Q: The target is 8-oxo-dGTP diphosphatase from Clostridiaceae.

Target sequence: MDRLIETIRRSSIQKVAAICYIVKYGKTLMLDRVKEPFSGYLVAPGGKKENNEDILSCIKREMYEETGIDIKEPELKVVTTEIGPDNYNWILYIFICDKFTGEVKESNEGKLVWVDIDRLDEERLNKIDKDLLPYVFSNKKYLIYLSYDEQKNCTIESIEELNL

Starting nanobody, numbered sequentially along its chain: QVQLVESGGGLVQAGGTLKLSCAASGSISDVVMMAWYRQAPGKQRELVASIVLGRRISYADSVKGRFTISKDNAENTLYLRMNSLKPEDTAVYYCKALVLPSSKFRNYWGQGTQVTVSS

This is the structural model for those sequences.
């Protein structure tokens, strides 16, 4: 832990991203990526935060850009702090949302598919995305610390419940 | 370790109303989704209504405005109130619970209750 904290303090740039699991009819909207590093994997839609916007504006913009959907009242479930080699230093905000308008449109990032929530463990999600599902699909909120090694293996370093 | 028992099915005329119940017991603290499915003879089982995390409700288009899903947390019972029933609603109705205590998914199903809507 002390080396992890020291690495974070020495990083000159910390990046922020957001993703959202849209829920409809027991399904969630996933992006079947065509670009590396996650080509052939399903990921929740989202993207990088810009410096001139807050996190709610970010997730609403990213959802519209990637899916054509206007989300309403997204609910924050998990915040990760993620560190790894080569100054990898991210905060990820993970939302759930069941209120939205608009129709799903094609994305340049890949194909959008509605996936049954009860079968997400059978789908090609990254291991860490699967491991986080119990915290995302929970009545509680969490702060989760993640580290990546040089082989891009992810370790959950700590899980703290947020009392909000 | 979750047991689900449906009740409330039966024979009803078109335009009628039924209320289905699904009593849940066992290790239910980690249930993240409960749902009603139905299966007509010779057809695939289809989702009718769901509740995710106790409050995020969704309905199949074919039942919107006619069916209402709800849950009584004190009694651990899931309900489906079915109004304005049509012959095409005839099916065996199943209760389902999704438990997600870790990255492994556990699905539990009831035995089903028959709903028959006569024209």

A: All structures and binding outcomes here come from a prediction model, not from measurement.

Q: What does L100F do in CDR3?

A: The candidate scores below the starting design. The binder's Leu100 rests against the target's Leu133 and Pro134, a nonpolar patch on a helix. With phenylalanine, no reliable binding arrangement emerges. The ring is also hydrophobic, so its size or shape may be the problem.

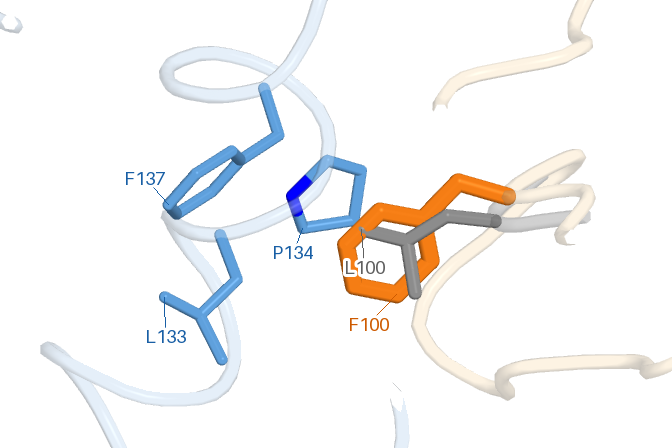
L100F beside the target's Leu133, Pro134 and Phe137, with the old side chain gray, the new one orange and target residues blue. Only one of the repeated predictions is pictured each time, with dashes for its possible hydrogen bonds; a bond that most other predictions lack is treated as absent in the text.

Q: How does V32N/F105H fare?

A: Predicted binding is reduced. Val32 in CDR1 lies against the target's Phe137. Phe105 in CDR3 nestles among the target's Ile117, Asp118, Leu120, Asp121 and Leu133, and its backbone hydrogen-bonds to Asp121. Both replacements bring polar groups to nonpolar contacts, and the nanobody's placement becomes uncertain. Either could be responsible.

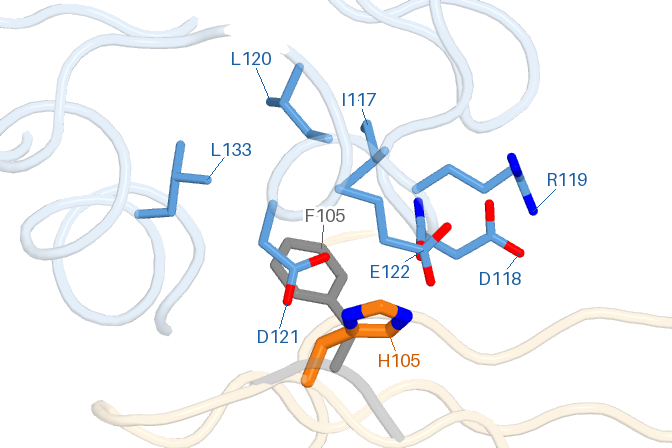
F105H with target residues including Ile117, Leu120, Asp121 and Leu133.

Q: And F105L alone?

A: It scores below the starting design, without a dependable pose. Leucine keeps the hydrophobic character but is smaller and lacks a flat face. This suggests that the site around the target's Ile117, Leu120 and Leu133 needs the reach or shape of the phenyl ring.

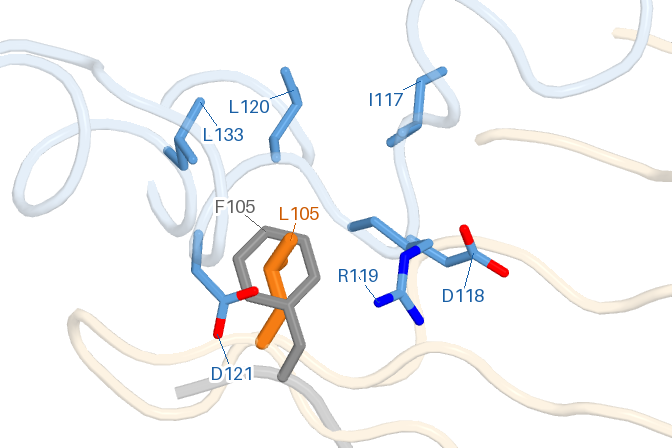
F105L among the target's Ile117, Asp118, Leu120, Asp121 and Leu133.

Q: What about V52L in CDR2?

A: Predicted binding is greatly improved, and this candidate becomes the current lead. Valine packs against the target's Val23, whereas leucine reaches both Val23 and Phe137. The extra carbon probably fills a gap between these hydrophobic side chains, outweighing the loss of the contact between the binder's Met33 and the target's Gly26.

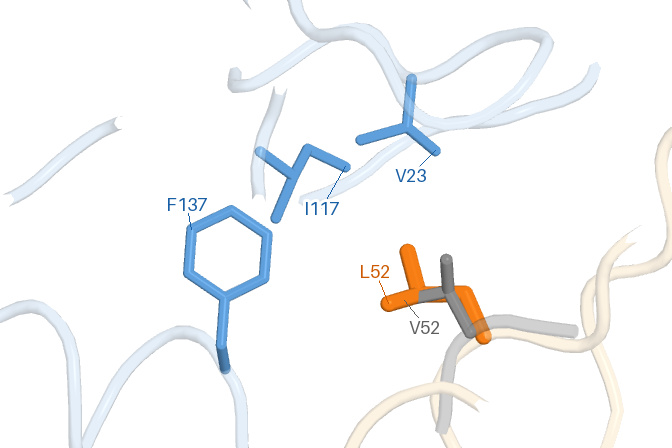
V52L near the target's Val23, Ile117 and Phe137.

Q: With Leu52 carried forward, what does F105K do?

A: It scores far below the current lead, and the model cannot place it with confidence. Lysine might seem suited to the target's Asp118 and Asp121, but the ring it replaces also covers Ile117, Leu120 and Leu133. A slender, charged chain is probably a poor substitute on that surface.

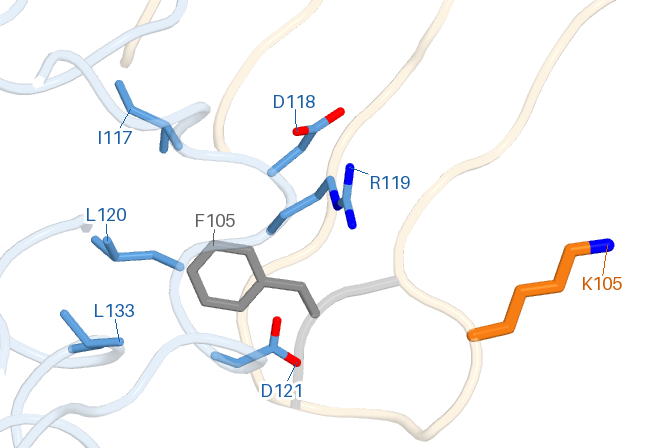
F105K laid onto the earlier design's pose, with the target's Ile117, Asp118, Leu120, Asp121 and Leu133.

Q: How does L53W/Y59F in CDR2 compare?

A: Predicted binding is sharply reduced. Leu53 sits against the target's Phe137 and Ser138, while Tyr59 only grazes the target's Tyr25. The candidate has no convincing pose. Crowding by the much larger tryptophan is plausible, but its effect cannot be separated from the loss of the hydroxyl at binder position 59.

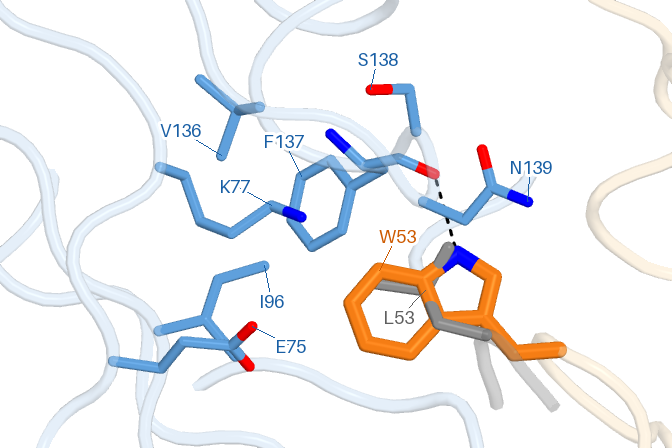
L53W with target residues including Val136, Phe137, Ser138 and Asn139.

Q: What happens with S58M?

A: The candidate falls far below the current lead. Ser58 in CDR2 touches the target's Tyr25 and hydrogen-bonds to its backbone. Methionine spreads across the target's Val23, Lys24 and Tyr25 but loses that bond. The binder's Leu52 also slips off the target's Phe137, which Val32 now contacts. Broader packing apparently cannot replace a small, well-placed hydroxyl.

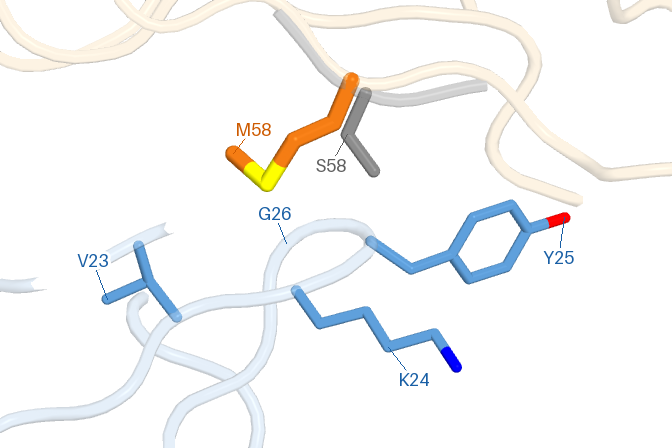
S58M alongside the target's Val23, Lys24, Tyr25 and Gly26.

Q: What is the result for L100D?

A: Predicted binding is reduced. Aspartate keeps leucine's contact with the target's Pro134 but gives up Leu133, as might be expected of a short, charged group on a nonpolar patch. Other contacts rearrange: the binder's Leu52 trades the target's Phe137 for Ile117, and Phe105 trades Leu120 for Phe137. A new hydrogen bond from the binder's Asn107 to the target's Asp118 backbone does not compensate.

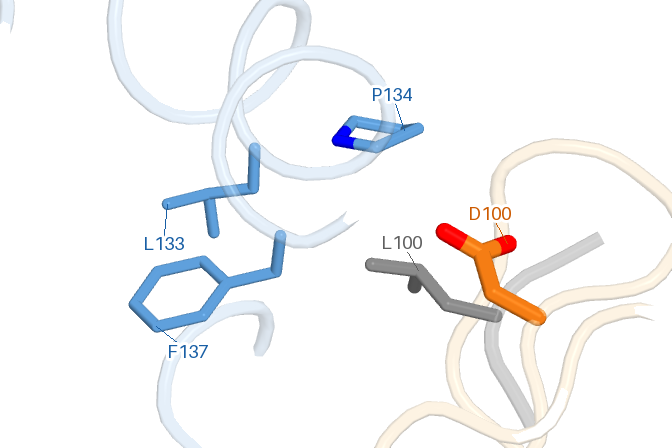
L100D next to the target's Leu133, Pro134 and Phe137.

Q: And L52G/S58L?

A: This scores far below the current lead, with no trustworthy placement. Glycine removes the side chain spanning the target's Val23 and Phe137, and leucine removes the hydroxyl that can bond to the Tyr25 backbone. Both losses could matter, and their shares are unknown.

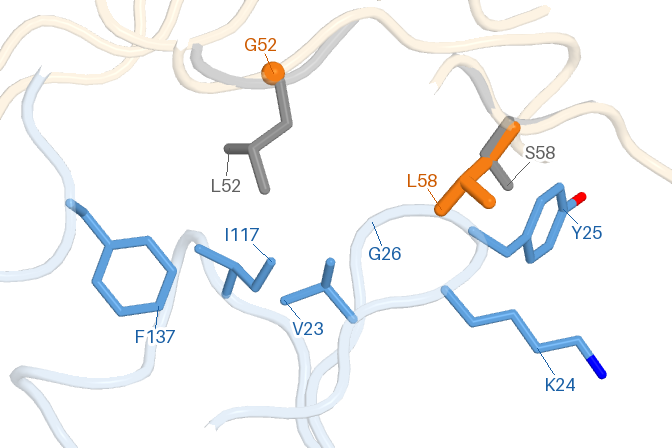
L52G/S58L laid onto the earlier design's pose, with target residues including Val23, Tyr25 and Phe137.

Q: What does V32Y do in CDR1?

A: Predicted binding is greatly reduced. In the current lead, Val32 only brushes the target's Phe137. Tyrosine could in principle stack on that ring, but no well-defined complex results. There may be little room here, so a light contact need not mean space for a larger residue.

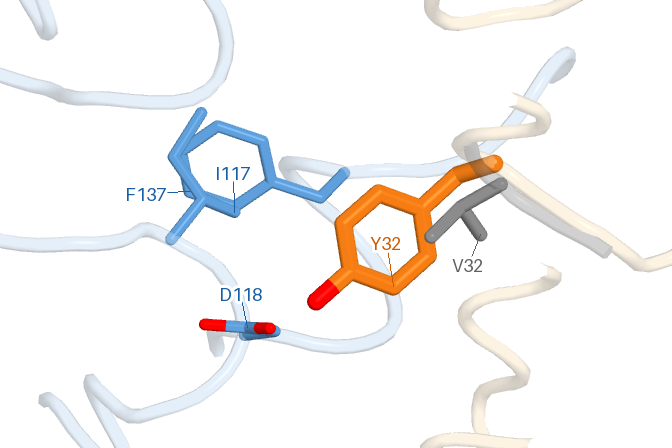
V32Y near the target's Ile117, Asp118 and Phe137.

Q: How about L98R in CDR3?

A: It scores far below the current lead. Leu98 lies against the target's Ile117 and Asp118, and with arginine the pose is uncertain. Although arginine could pair with the aspartate, the binder's Lys96 already does so. A long, charged neighbour may crowd that pair while covering Ile117 poorly.

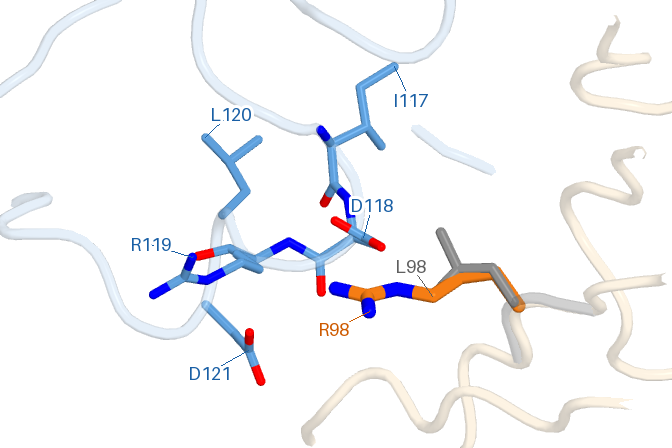
L98R laid onto the earlier design's pose, with target residues including Ile117 and Asp118.

Q: What comes of L100E/S102G?

A: Predicted binding is reduced. Glutamate retains the target's Pro134 but loses Leu133, and glycine gives up serine's faint touch on Pro134. The binder's Phe105 loses the target's Leu120, while Leu52 gains Ile117 and Asn107 bonds to the Asp118 backbone. The resemblance to L100D suggests that an acid is unwelcome here, though the glycine may contribute too.

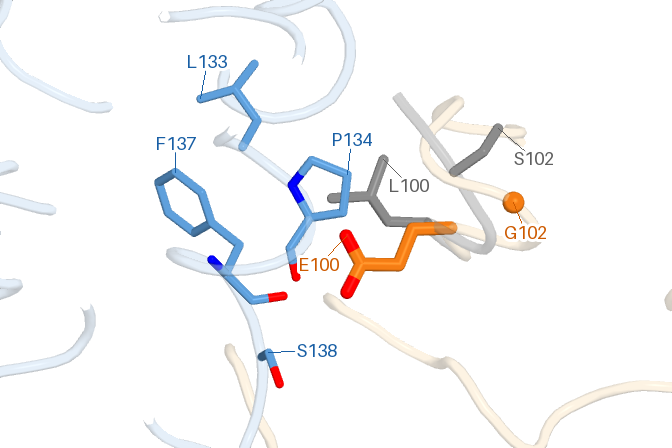
L100E/S102G with the target's Leu133, Pro134, Phe137 and Ser138.

Q: Where does R55H/N107L land?

A: Below the current lead. Arg55 in CDR2 forms a salt bridge with the target's Glu75, which the shorter, mostly neutral histidine hardly reaches. In CDR3, Leu107 skims the target's Asp118, as asparagine does. The binder's Lys96 and Phe105 stop packing on Asp118, and Leu52 shifts from the target's Phe137 to Ile117. The lost salt bridge is a likely cost, but neither replacement is isolated.

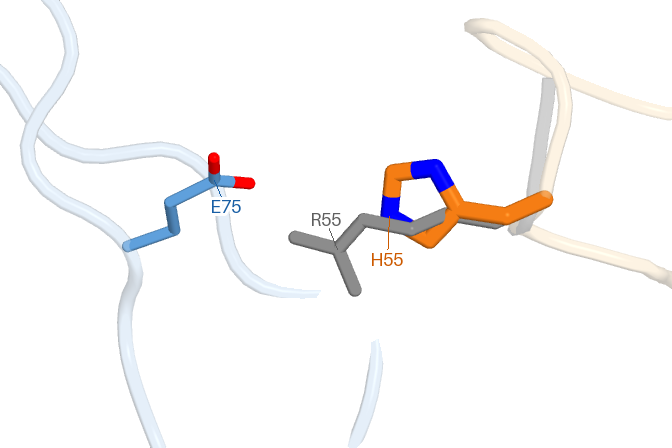
R55H beside the target's Glu75.

Q: What about K96R in CDR3?

A: Predicted binding is reduced. Arginine preserves the salt bridge to the target's Asp118 but loses lysine's packing against it. Elsewhere, the binder's Ser58 loses its hydrogen bond, Phe105 leaves the target's Leu133, and Val32 takes over from Leu52 on the target's Phe137. The larger charged group may nudge the whole nanobody out of position.

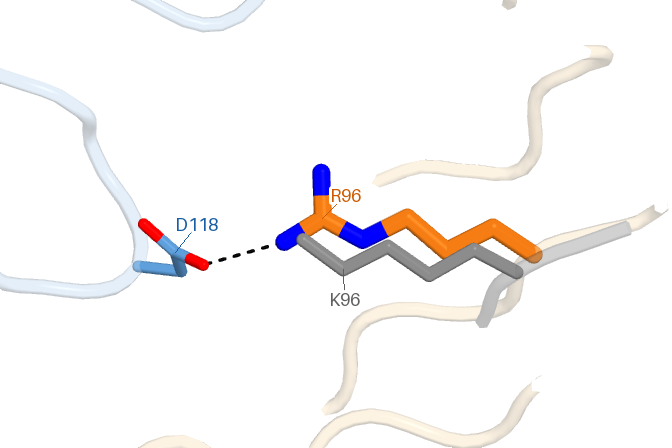
K96R beside the target's Asp118.

Q: How does R55K/R56Y in CDR2 do?

A: It scores above the current lead and takes its place. Lys55 maintains the salt bridge to the target's Glu75. Tyr56 gives up arginine's salt bridges to the target's Glu75 and Asp98, but still packs on Ile96 and Asp98, adds Val23 and hydrogen-bonds to Glu75. A ring tipped with a hydroxyl seems well matched to this partly hydrophobic, partly acidic surface, although the gain belongs to the pair of replacements.

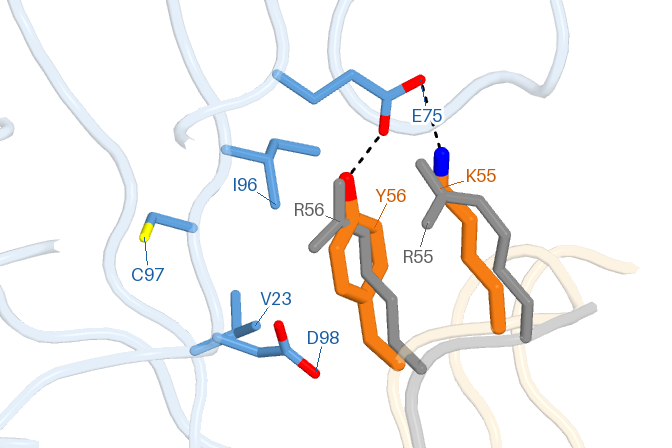
R55K/R56Y with target residues including Val23, Glu75, Ile96 and Asp98.

Q: Keeping Lys55 and Tyr56 along with Leu52, what does I57V do?

A: Predicted binding is essentially unchanged. Isoleucine and valine both make only glancing contact with the target's Asp98, so trimming a carbon from this CDR2 residue probably matters little. The current lead keeps Ile57.

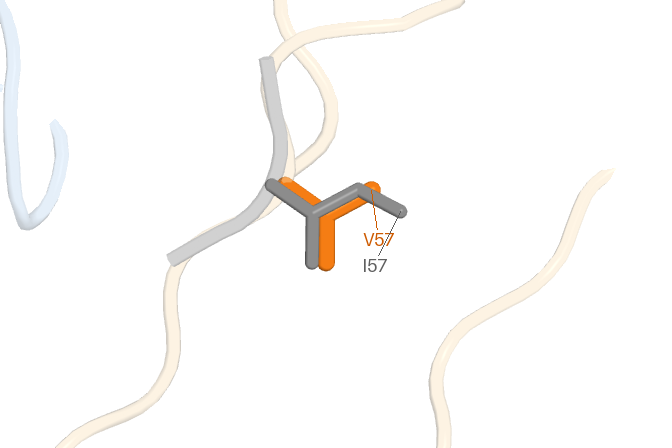
I57V, with no target residue close enough to be drawn.

Q: And P101R in CDR3?

A: Predicted binding is improved, making this the current lead. Neither proline nor arginine holds a lasting contact with the target, so the effect appears indirect. The binder's Ser103 now hydrogen-bonds to the target's Lys130 backbone and packs on Pro134, and Asn107 hydrogen-bonds to Asp118, although Phe105 loses Leu133. Removing proline's backbone constraint may let the loop settle more favorably.

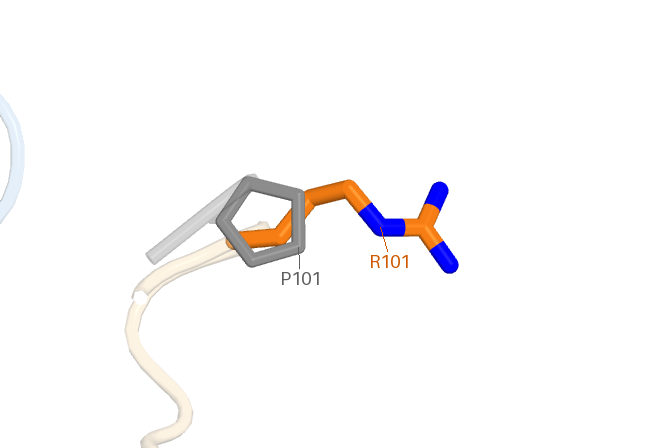
P101R, with no target residue near enough to be shown.

Q: With Arg101 retained, what does Y56K do?

A: The candidate scores below the current lead, so Tyr56 stays. Lysine forms a salt bridge with the target's Glu75 in place of tyrosine's hydrogen bond and still packs on Ile96 and Asp98, but it misses Val23. The ring's wider nonpolar coverage seems to be worth more than the added charge pair.

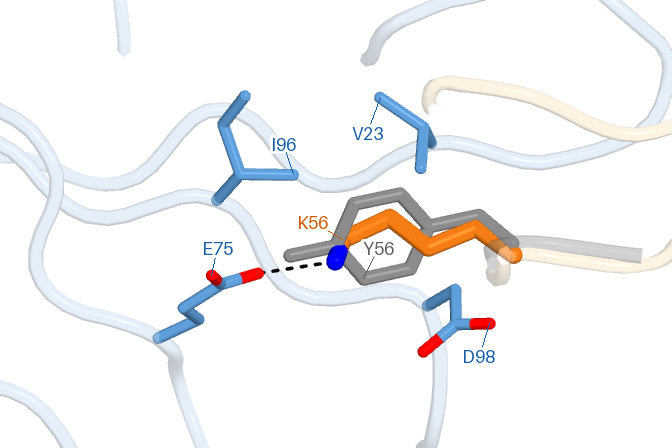
Y56K among the target's Val23, Glu75, Ile96 and Asp98.

Q: Which design is best overall?

A: The one carrying V52L/R55K/R56Y/P101R. It scores far above the starting design, and its interface is predicted with confidence.

Its sequence: QVQLVESGGGLVQAGGTLKLSCAASGSISDVVMMAWYRQAPGKQRELVASILLGKYISYADSVKGRFTISKDNAENTLYLRMNSLKPEDTAVYYCKALVLRSSKFRNYWGQGTQVTVSS

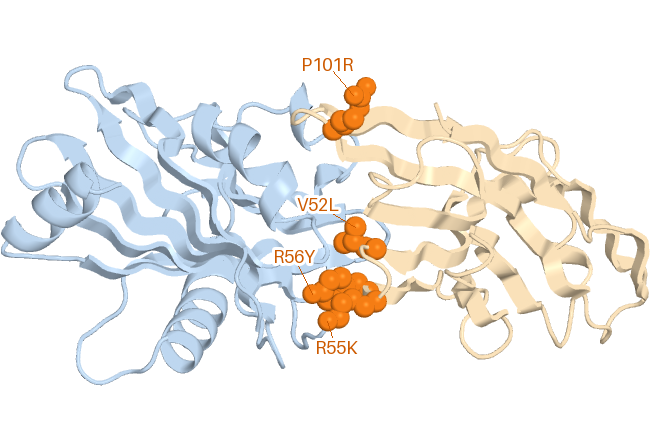
The whole final complex, with the target pale blue, the binder pale orange and the side chains that differ from the start as orange spheres.

Q: What does this target want from a binder?

A: The predictions favor closely fitted hydrophobic side chains in CDR2 and CDR3, flanked by specific polar contacts. In CDR2, that means Leu52 spanning the target's Val23 and Phe137, Leu53 on Phe137 and Ser138, and Tyr56 covering Val23, Ile96 and Asp98. The target's Glu75 takes a positive partner at binder position 55, and its Tyr25 pairs with the small hydroxyl of Ser58 and packs against framework Leu47.

In CDR3, the predictions favor the ring of Phe105 against the target's Ile117 and Leu120, Leu100 on Leu133 and Pro134, and Leu98 and Lys96 at Asp118. Arginine is preferred to proline at binder position 101, perhaps because it helps Ser103 and Asn107 form hydrogen bonds.

They disfavor the charged residues tried at binder positions 98, 100 and 105, large rings at 32 and 100, a smaller side chain at 105, and methionine at 58. Even conservative replacements such as K96R can reduce predicted binding, so shape appears to matter as much as chemical class.